The target was a helix-turn-helix transcriptional regulator from an unclassified Cenarchaeum, with this sequence: MSRSISLLQLLKYDTTQKILVALADAESRALLLATIKDEKSAAELSEELHIPLSSVYKKLSTLVDLALMEVTRIDVEPRGRKKFKLYKSRIAKAEIRIEGSKPETILELAPN

The starting design was a minibinder of 65 residues: MKGMTREEKKEVFKEIIRYYLDQGPDIEDAALEVLAIIDEIAEDDEDFNMLASILDEAVIKYMNR

Predicted starting complex, target first:
Amino acid sequence: MSRSISLLQLLKYDTTQKILVALADAESRALLLATIKDEKSAAELSEELHIPLSSVYKKLSTLVDLALMEVTRIDVEPRGRKKFKLYKSRIAKAEIRIEGSKPETILELAPN
Amino acid sequence: MKGMTREEKKEVFKEIIRYYLDQGPDIEDAALEVLAIIDEIAEDDEDFNMLASILDEAVIKYMNR
């Protein structure tokens, strides 16, 4: 526990770790896969994947923060002024490589 | 919410959810605000799941009205 790590290495390692943790989650992977081709709302994803809606909201928020998912459109619910988001995966493929001193994640972008 | 019955927790929490659903510009932000409160007040996983399911039902009802 006495090795020093530069600030730049720590920042890169922390980001890679957060992506690895997110991709280790089966439900998060399902959310990404379900939205590669088509944008979908959290409600649609919850129904299609049988994931509790609150879990979908939490996981989508994390995936957007990590830039693995994006909000493509904002729609308005029929009766009110409340908006809801449509989501699409930014990636079509992820590869995890563990070589040398730290893991690397290689991402391929999803089609527009 | 120490000393409250499960039914009393549910009724109080429904009012909190309604308040947040009436605030802010979009449903996701409202839901995430309530989820942050659930994280603070839930005593265990069972409590969390109960409160989260009430939120889920409230959001679905709101979106379908």

The site on the target had a helical side, made up of A42, L53, S54, Y57, K58 and S61, with P52 in an adjoining loop. Beside it lay the strand residues I74, K83, F84, K85 and Y87, and a loop carrying E77, R79, R81 and K82. Every structure here was a computer prediction, and every outcome came from evaluating the modelled interface, with nothing measured in a laboratory. Each design was made from the best one so far, which we will call the baseline, and compared with it.

We began with two replacements in helix 3 of the binder, V59E and M63W, and the predicted effect was negative. A small hydrophobic side chain became an acid, and a flexible methionine became a bulky, rigid ring. Neither the starting binder nor this variant could be placed on the target with confidence, so there were no reliable contacts to explain the loss or to divide it between the replacements.

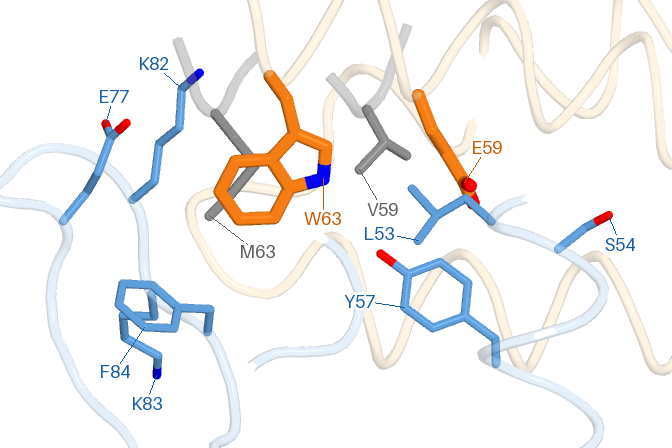
V59E and M63W are shown with the old side chains in gray, the new ones in orange, and target residues including L53, Y57, E77 and K82 in blue. Each close-up shows one of several predicted models, with close polar atoms joined by dashes; some don't hold up in repeat predictions, and the text doesn't count them.

D56P, in the same helix, ranked worse than the baseline. Proline has no backbone amide hydrogen and tends to disrupt a helix, which may have been the cost here. With the binder's placement still uncertain, that was an inference from general chemistry alone.

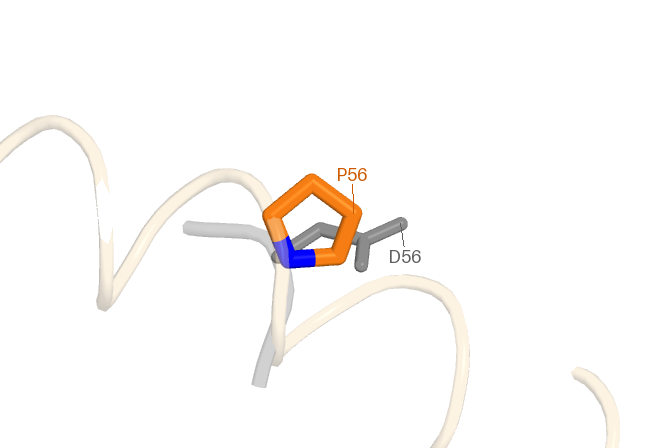
D56P is shown with the old binder laid onto the new pose and no target residue near enough to be drawn.

With I27D, at the start of the binder's helix 2, predicted affinity fell. The replacement exchanged a branched hydrocarbon for a short, charged side chain. Losing hydrophobic surface could have mattered, but there was no dependable model of the complex against which to check the idea.

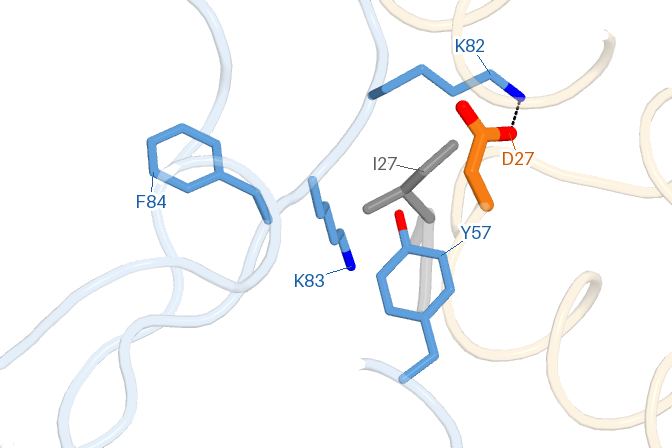
I27D appears with target residues Y57, K82, K83 and F84.

One residue along, E28L came out behind in the prediction. This exchange ran the other way, from an acid to a hydrophobic side chain. A site with so many lysines and arginines might favor keeping the negative charge, although the binding geometry again remained unresolved.

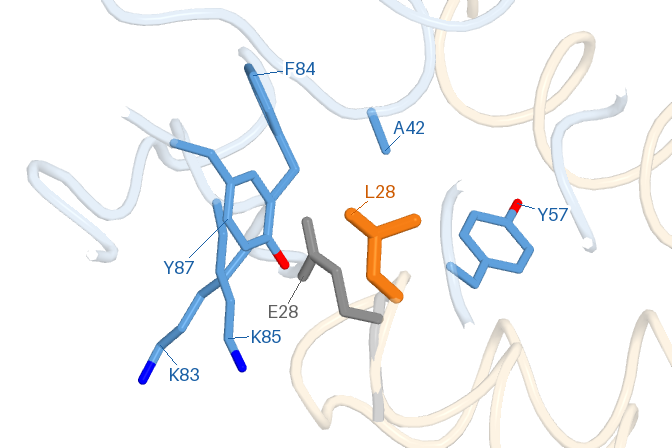
E28L is shown among target residues including Y57, F84, K85 and Y87.

The design carrying V59F was expected to be a weaker binder than the baseline. Position 59 in helix 3 stayed hydrophobic but grew considerably. The ring may have been too large for the available space, though no trustworthy pose showed such crowding.

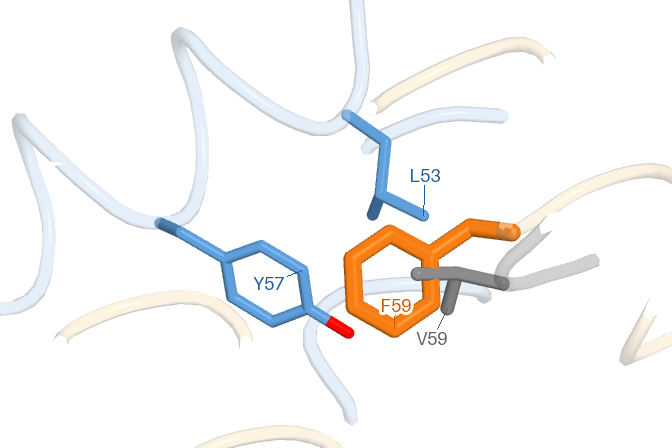
V59F is drawn beside target residues L53 and Y57.

In the binder's helix 1, L21S lowered predicted affinity. Serine offers much less nonpolar surface than leucine and is less inclined to form a helix, so either the fold or the interface could have suffered. The modelled complex was too uncertain to tell, and the starting sequence remained the baseline.

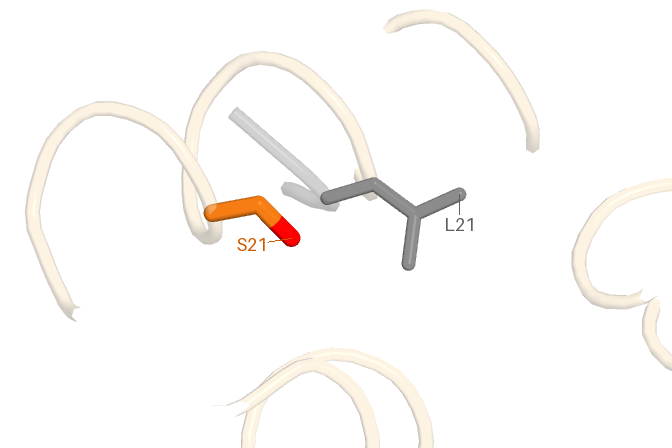
L21S is shown alone, with no target residue close enough to draw.

Next, P25S in the loop before helix 2 was paired with F48Y in helix 3, and the design ranked far better. The binder now had a confidently predicted position on the target. Its S25 only grazed target K82, while its Y48 formed a hydrogen bond to target K58.

Tyrosine adds a hydroxyl to the phenylalanine ring, giving a lysine a polar partner, so that bond was a plausible contributor. Removing the proline may also have let the loop take a more suitable shape. Because the replacements arrived together, neither could be given the credit, and both were carried into the new baseline.

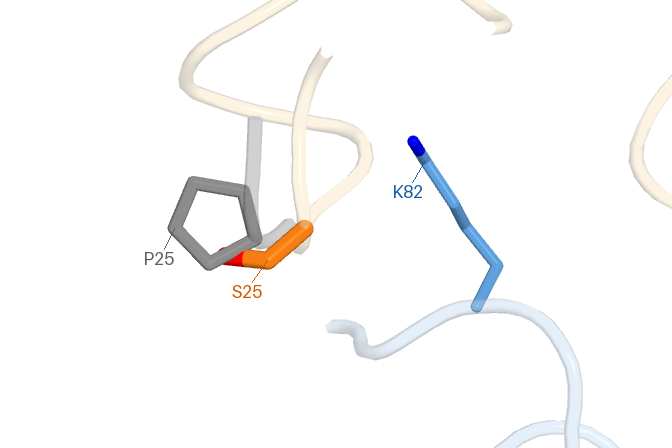
P25S is shown with target residue K82.

On that background, E28D raised predicted affinity by a large margin. The binder's E28 had rested against target Y57, F84 and K85 and formed a hydrogen bond to the K85 backbone. D28 kept that bond and the contacts with Y57 and K85, but traded F84 for target Y87, which it both touched and hydrogen-bonded to. Elsewhere, binder M63 gained contact with target A43, and binder I27 lost contact with target F84.

Aspartate carries the same charge as glutamate on a side chain one methylene shorter. The likely advantage was therefore geometric, with the shorter reach setting the carboxylate where it could meet both the K85 backbone and the Y87 hydroxyl. This design became the baseline.

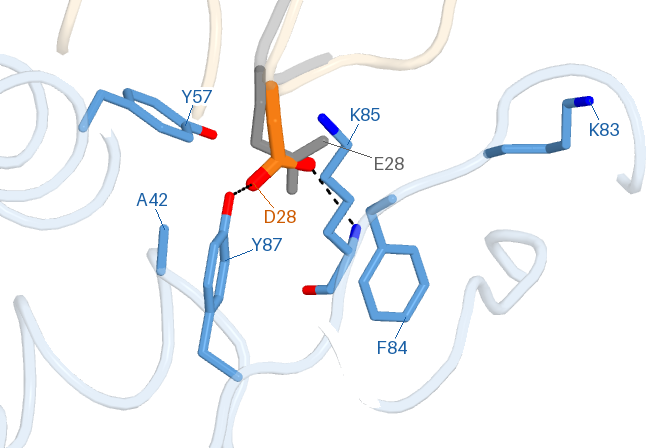
E28D appears with target residues including Y57, F84, K85 and Y87.

For D56W, in helix 3, the predicted effect was strongly negative. The binder's D56 had lain against target L53 and S54, with hydrogen bonds to both the backbone and the side chain of S54. Tryptophan retained only the contact with L53. Binder I27 regained target F84, but binder M63 lost target A43, and the backbone of binder R65 lost a hydrogen bond to target R79.

A small carboxylate is well suited to the exposed backbone amides and serine hydroxyls found near the beginning of a helix. A large nonpolar ring was apparently a poor substitute for that fit.

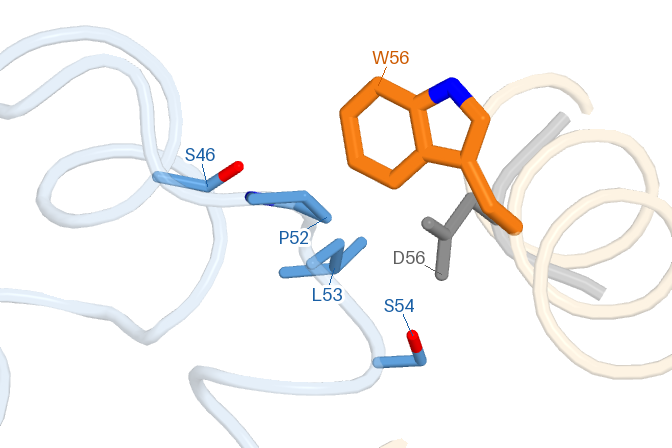
D56W is drawn with target residues S46, P52, L53 and S54.

D28I came out far behind the baseline in the prediction. Isoleucine's side chain could not supply the hydrogen bonds that the binder's aspartate had made to target Y87 and the K85 backbone, and the binder no longer had a reliable placement. Together with the earlier leucine at this position, the result suggested that hydrophobic bulk could not stand in for the acid.

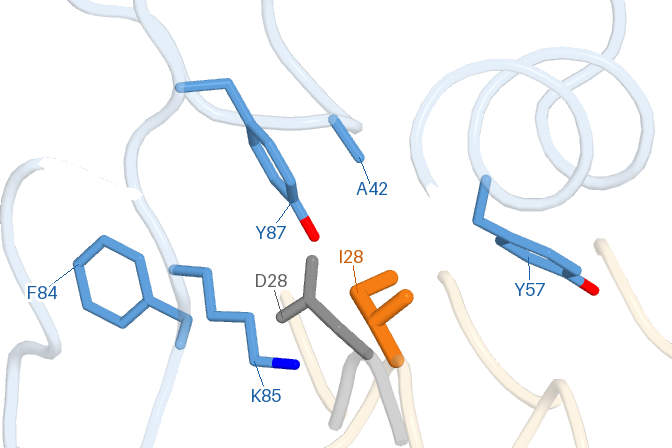
D28I is shown among target residues A42, Y57, F84, K85 and Y87.

L32Q and L35A were made together in helix 2, and predicted affinity dropped sharply. The binder's L32 had nestled against target Y57 and S61. Glutamine kept those neighbors and added a hydrogen bond to the Y57 backbone. Binder L35 had touched target S54, whereas alanine touched K58. Elsewhere, binder I27 gained contact with target E77, and binder M63 lost target A43. Binder D56 gained a hydrogen bond to the backbone of target L53 but lost its close packing with S54.

The new hydrogen bonds thus did not rescue the design. The leucines probably supplied useful nonpolar cover for the target helix, although the share belonging to each could not be separated.

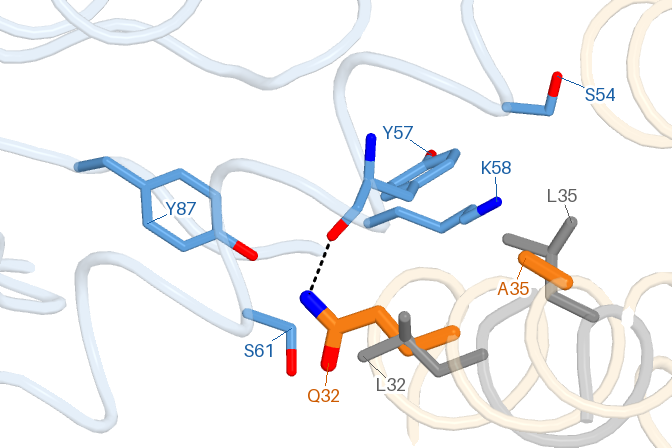
L32Q and L35A appear with target residues S54, Y57, K58, S61 and Y87.

With D28Y, the design was expected to be a much weaker binder. The aspartate's network with target Y57, K85 and Y87 gave way to a complex that could not be modelled with confidence. Tyrosine can form hydrogen bonds, but its hydroxyl is neutral and sits at the end of a long, rigid side chain. The variants at binder position 28 were all consistent with a preference for both negative charge and short reach.

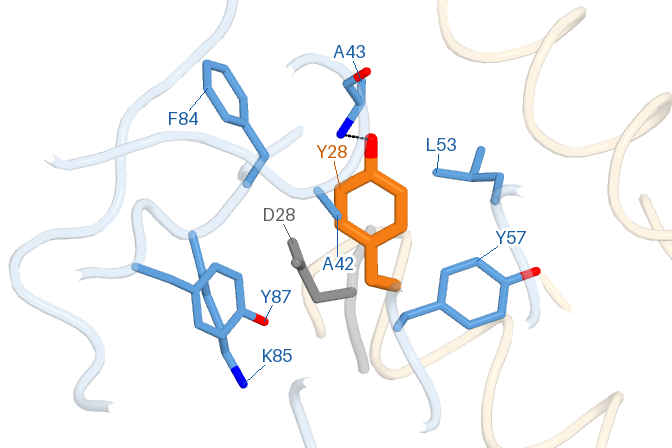
D28Y is drawn with target residues including A42, Y57, K85 and Y87.

Near the end of helix 3, Y62V had a positive predicted effect. The binder's tyrosine had leaned on target K82, and valine kept that contact while adding a hydrogen bond from its own backbone to the lysine. The surroundings rearranged too. Binder L21 exchanged a backbone hydrogen bond to K82 for packing against it, and the backbone of binder G24 gained a hydrogen bond to target K83. Binder I27 shifted from target K82 to F84, while binder M63 lost target A43.

Since the new hydrogen bonds came from the binder's backbone, the smaller side chain may have helped indirectly, by leaving room for this stretch of the target to settle in. Y62V was added to the baseline.

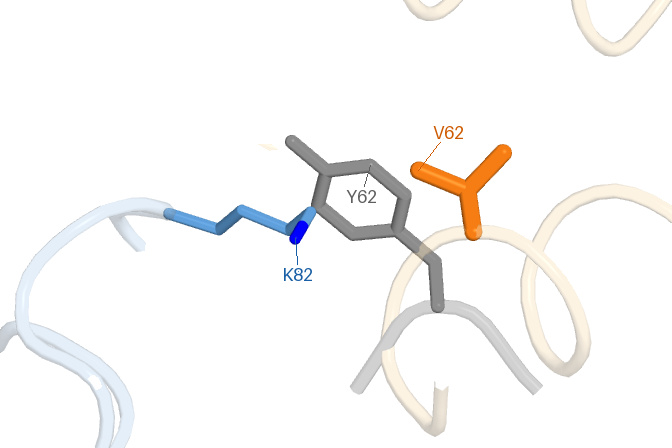
Y62V is shown beside target residue K82.

A31E in helix 2, combined with N64Q in the binder's tail, ranked far worse. A31 had sat against target Y57. Glutamate formed a hydrogen bond to that tyrosine and reached target K85 to make a salt bridge, but the binder as a whole took a different pose. N64 had only brushed target R79, and Q64 had no consistent partner.

One reading was that glutamate did not fit where alanine had approached Y57, so its attractive contacts came at the expense of the overall arrangement. A contribution from N64Q could not be excluded.

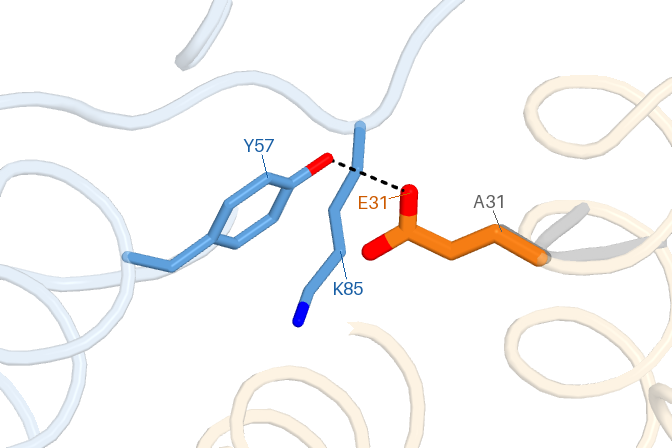
A31E is shown with target residues Y57 and K85, with the old binder laid onto the new pose.

At the binder's C terminus, R65Q left predicted affinity essentially unchanged. Arginine had placed a positive charge near target R81 and K82, which were also positive. Glutamine removed that charge and made a hydrogen bond to K82 through its backbone. This looked favorable on paper, but a chain end is often mobile and exposed to water, which may have muted both effects. The baseline kept R65.

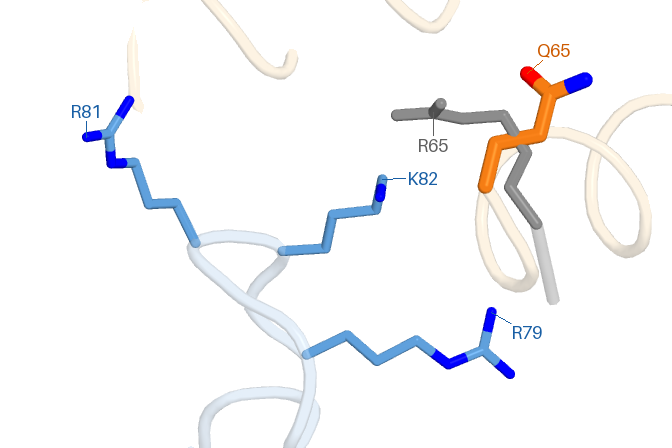
R65Q appears with target residues R79, R81 and K82.

The design combining I27R and R65M came out about level with the baseline in the prediction. Like isoleucine, the binder's R27 made a backbone-to-backbone hydrogen bond with target K83 and lay against F84, and it added a salt bridge to target E77. M65 removed the positive charge near target R81 and K82, and its backbone bonded to K82. Binder D26 also gained a salt bridge to target K85.

Against those gains, binder D56 lost its packing with target L53, and binder V62 and M63 lost theirs with target K82. The changes may have cancelled, or each may have mattered little. Neither replacement was kept.

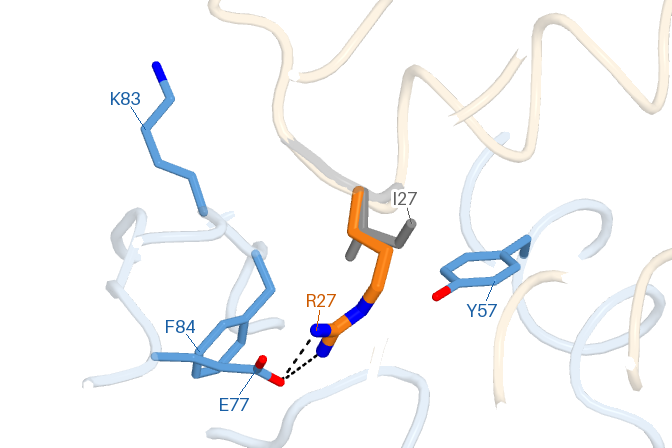
I27R is drawn with target residues Y57, E77, K83 and F84.

The best design overall carried P25S, E28D, F48Y and Y62V. It ranked far better than the start and had a confidently predicted interface.

Its sequence was: MKGMTREEKKEVFKEIIRYYLDQGSDIDDAALEVLAIIDEIAEDDEDYNMLASILDEAVIKVMNR

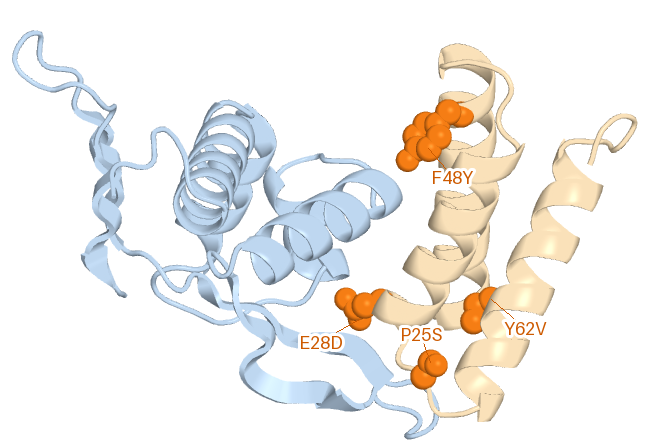
The whole final complex is shown with the target in pale blue, the binder in pale orange, and the side chains that differ from the start as orange spheres.

So what did this target want from a binder? Most clearly, the predictions favored short acids in precise places: binder D28 against target Y87 and the K85 backbone, and binder D56 against target S54. They also favored a compact nonpolar face over the target helix. There, binder A31, L32, L35, V59 and I60 covered target L53, S54, Y57 and S61, although I60 was never varied.

Around that core, the favored design had serine at binder position 25 and tyrosine at 48, supported only as a pair, with the tyrosine bonding to target K58. Binder D29 and D39, also never varied, formed salt bridges with target K85 and K58, respectively. Along target K82 to F84, the binder used backbone hydrogen bonds from G24, I27 and V62 and packing from L21, I27, V62 and M63, and valine was preferred to tyrosine at 62. Position 65 was tolerant, and position 27 accepted arginine alongside R65M, whereas aspartate there had ranked worse in the starting sequence.

The predictions argued against hydrophobic or aromatic residues at binder position 28, proline or tryptophan at 56, phenylalanine at 59 and serine at 21. Designs that thinned the nonpolar face or put polar side chains into it also fell behind, even when they gained a hydrogen bond or a salt bridge. What the predictions favored was a polar contact of the right reach, with the packing around it preserved.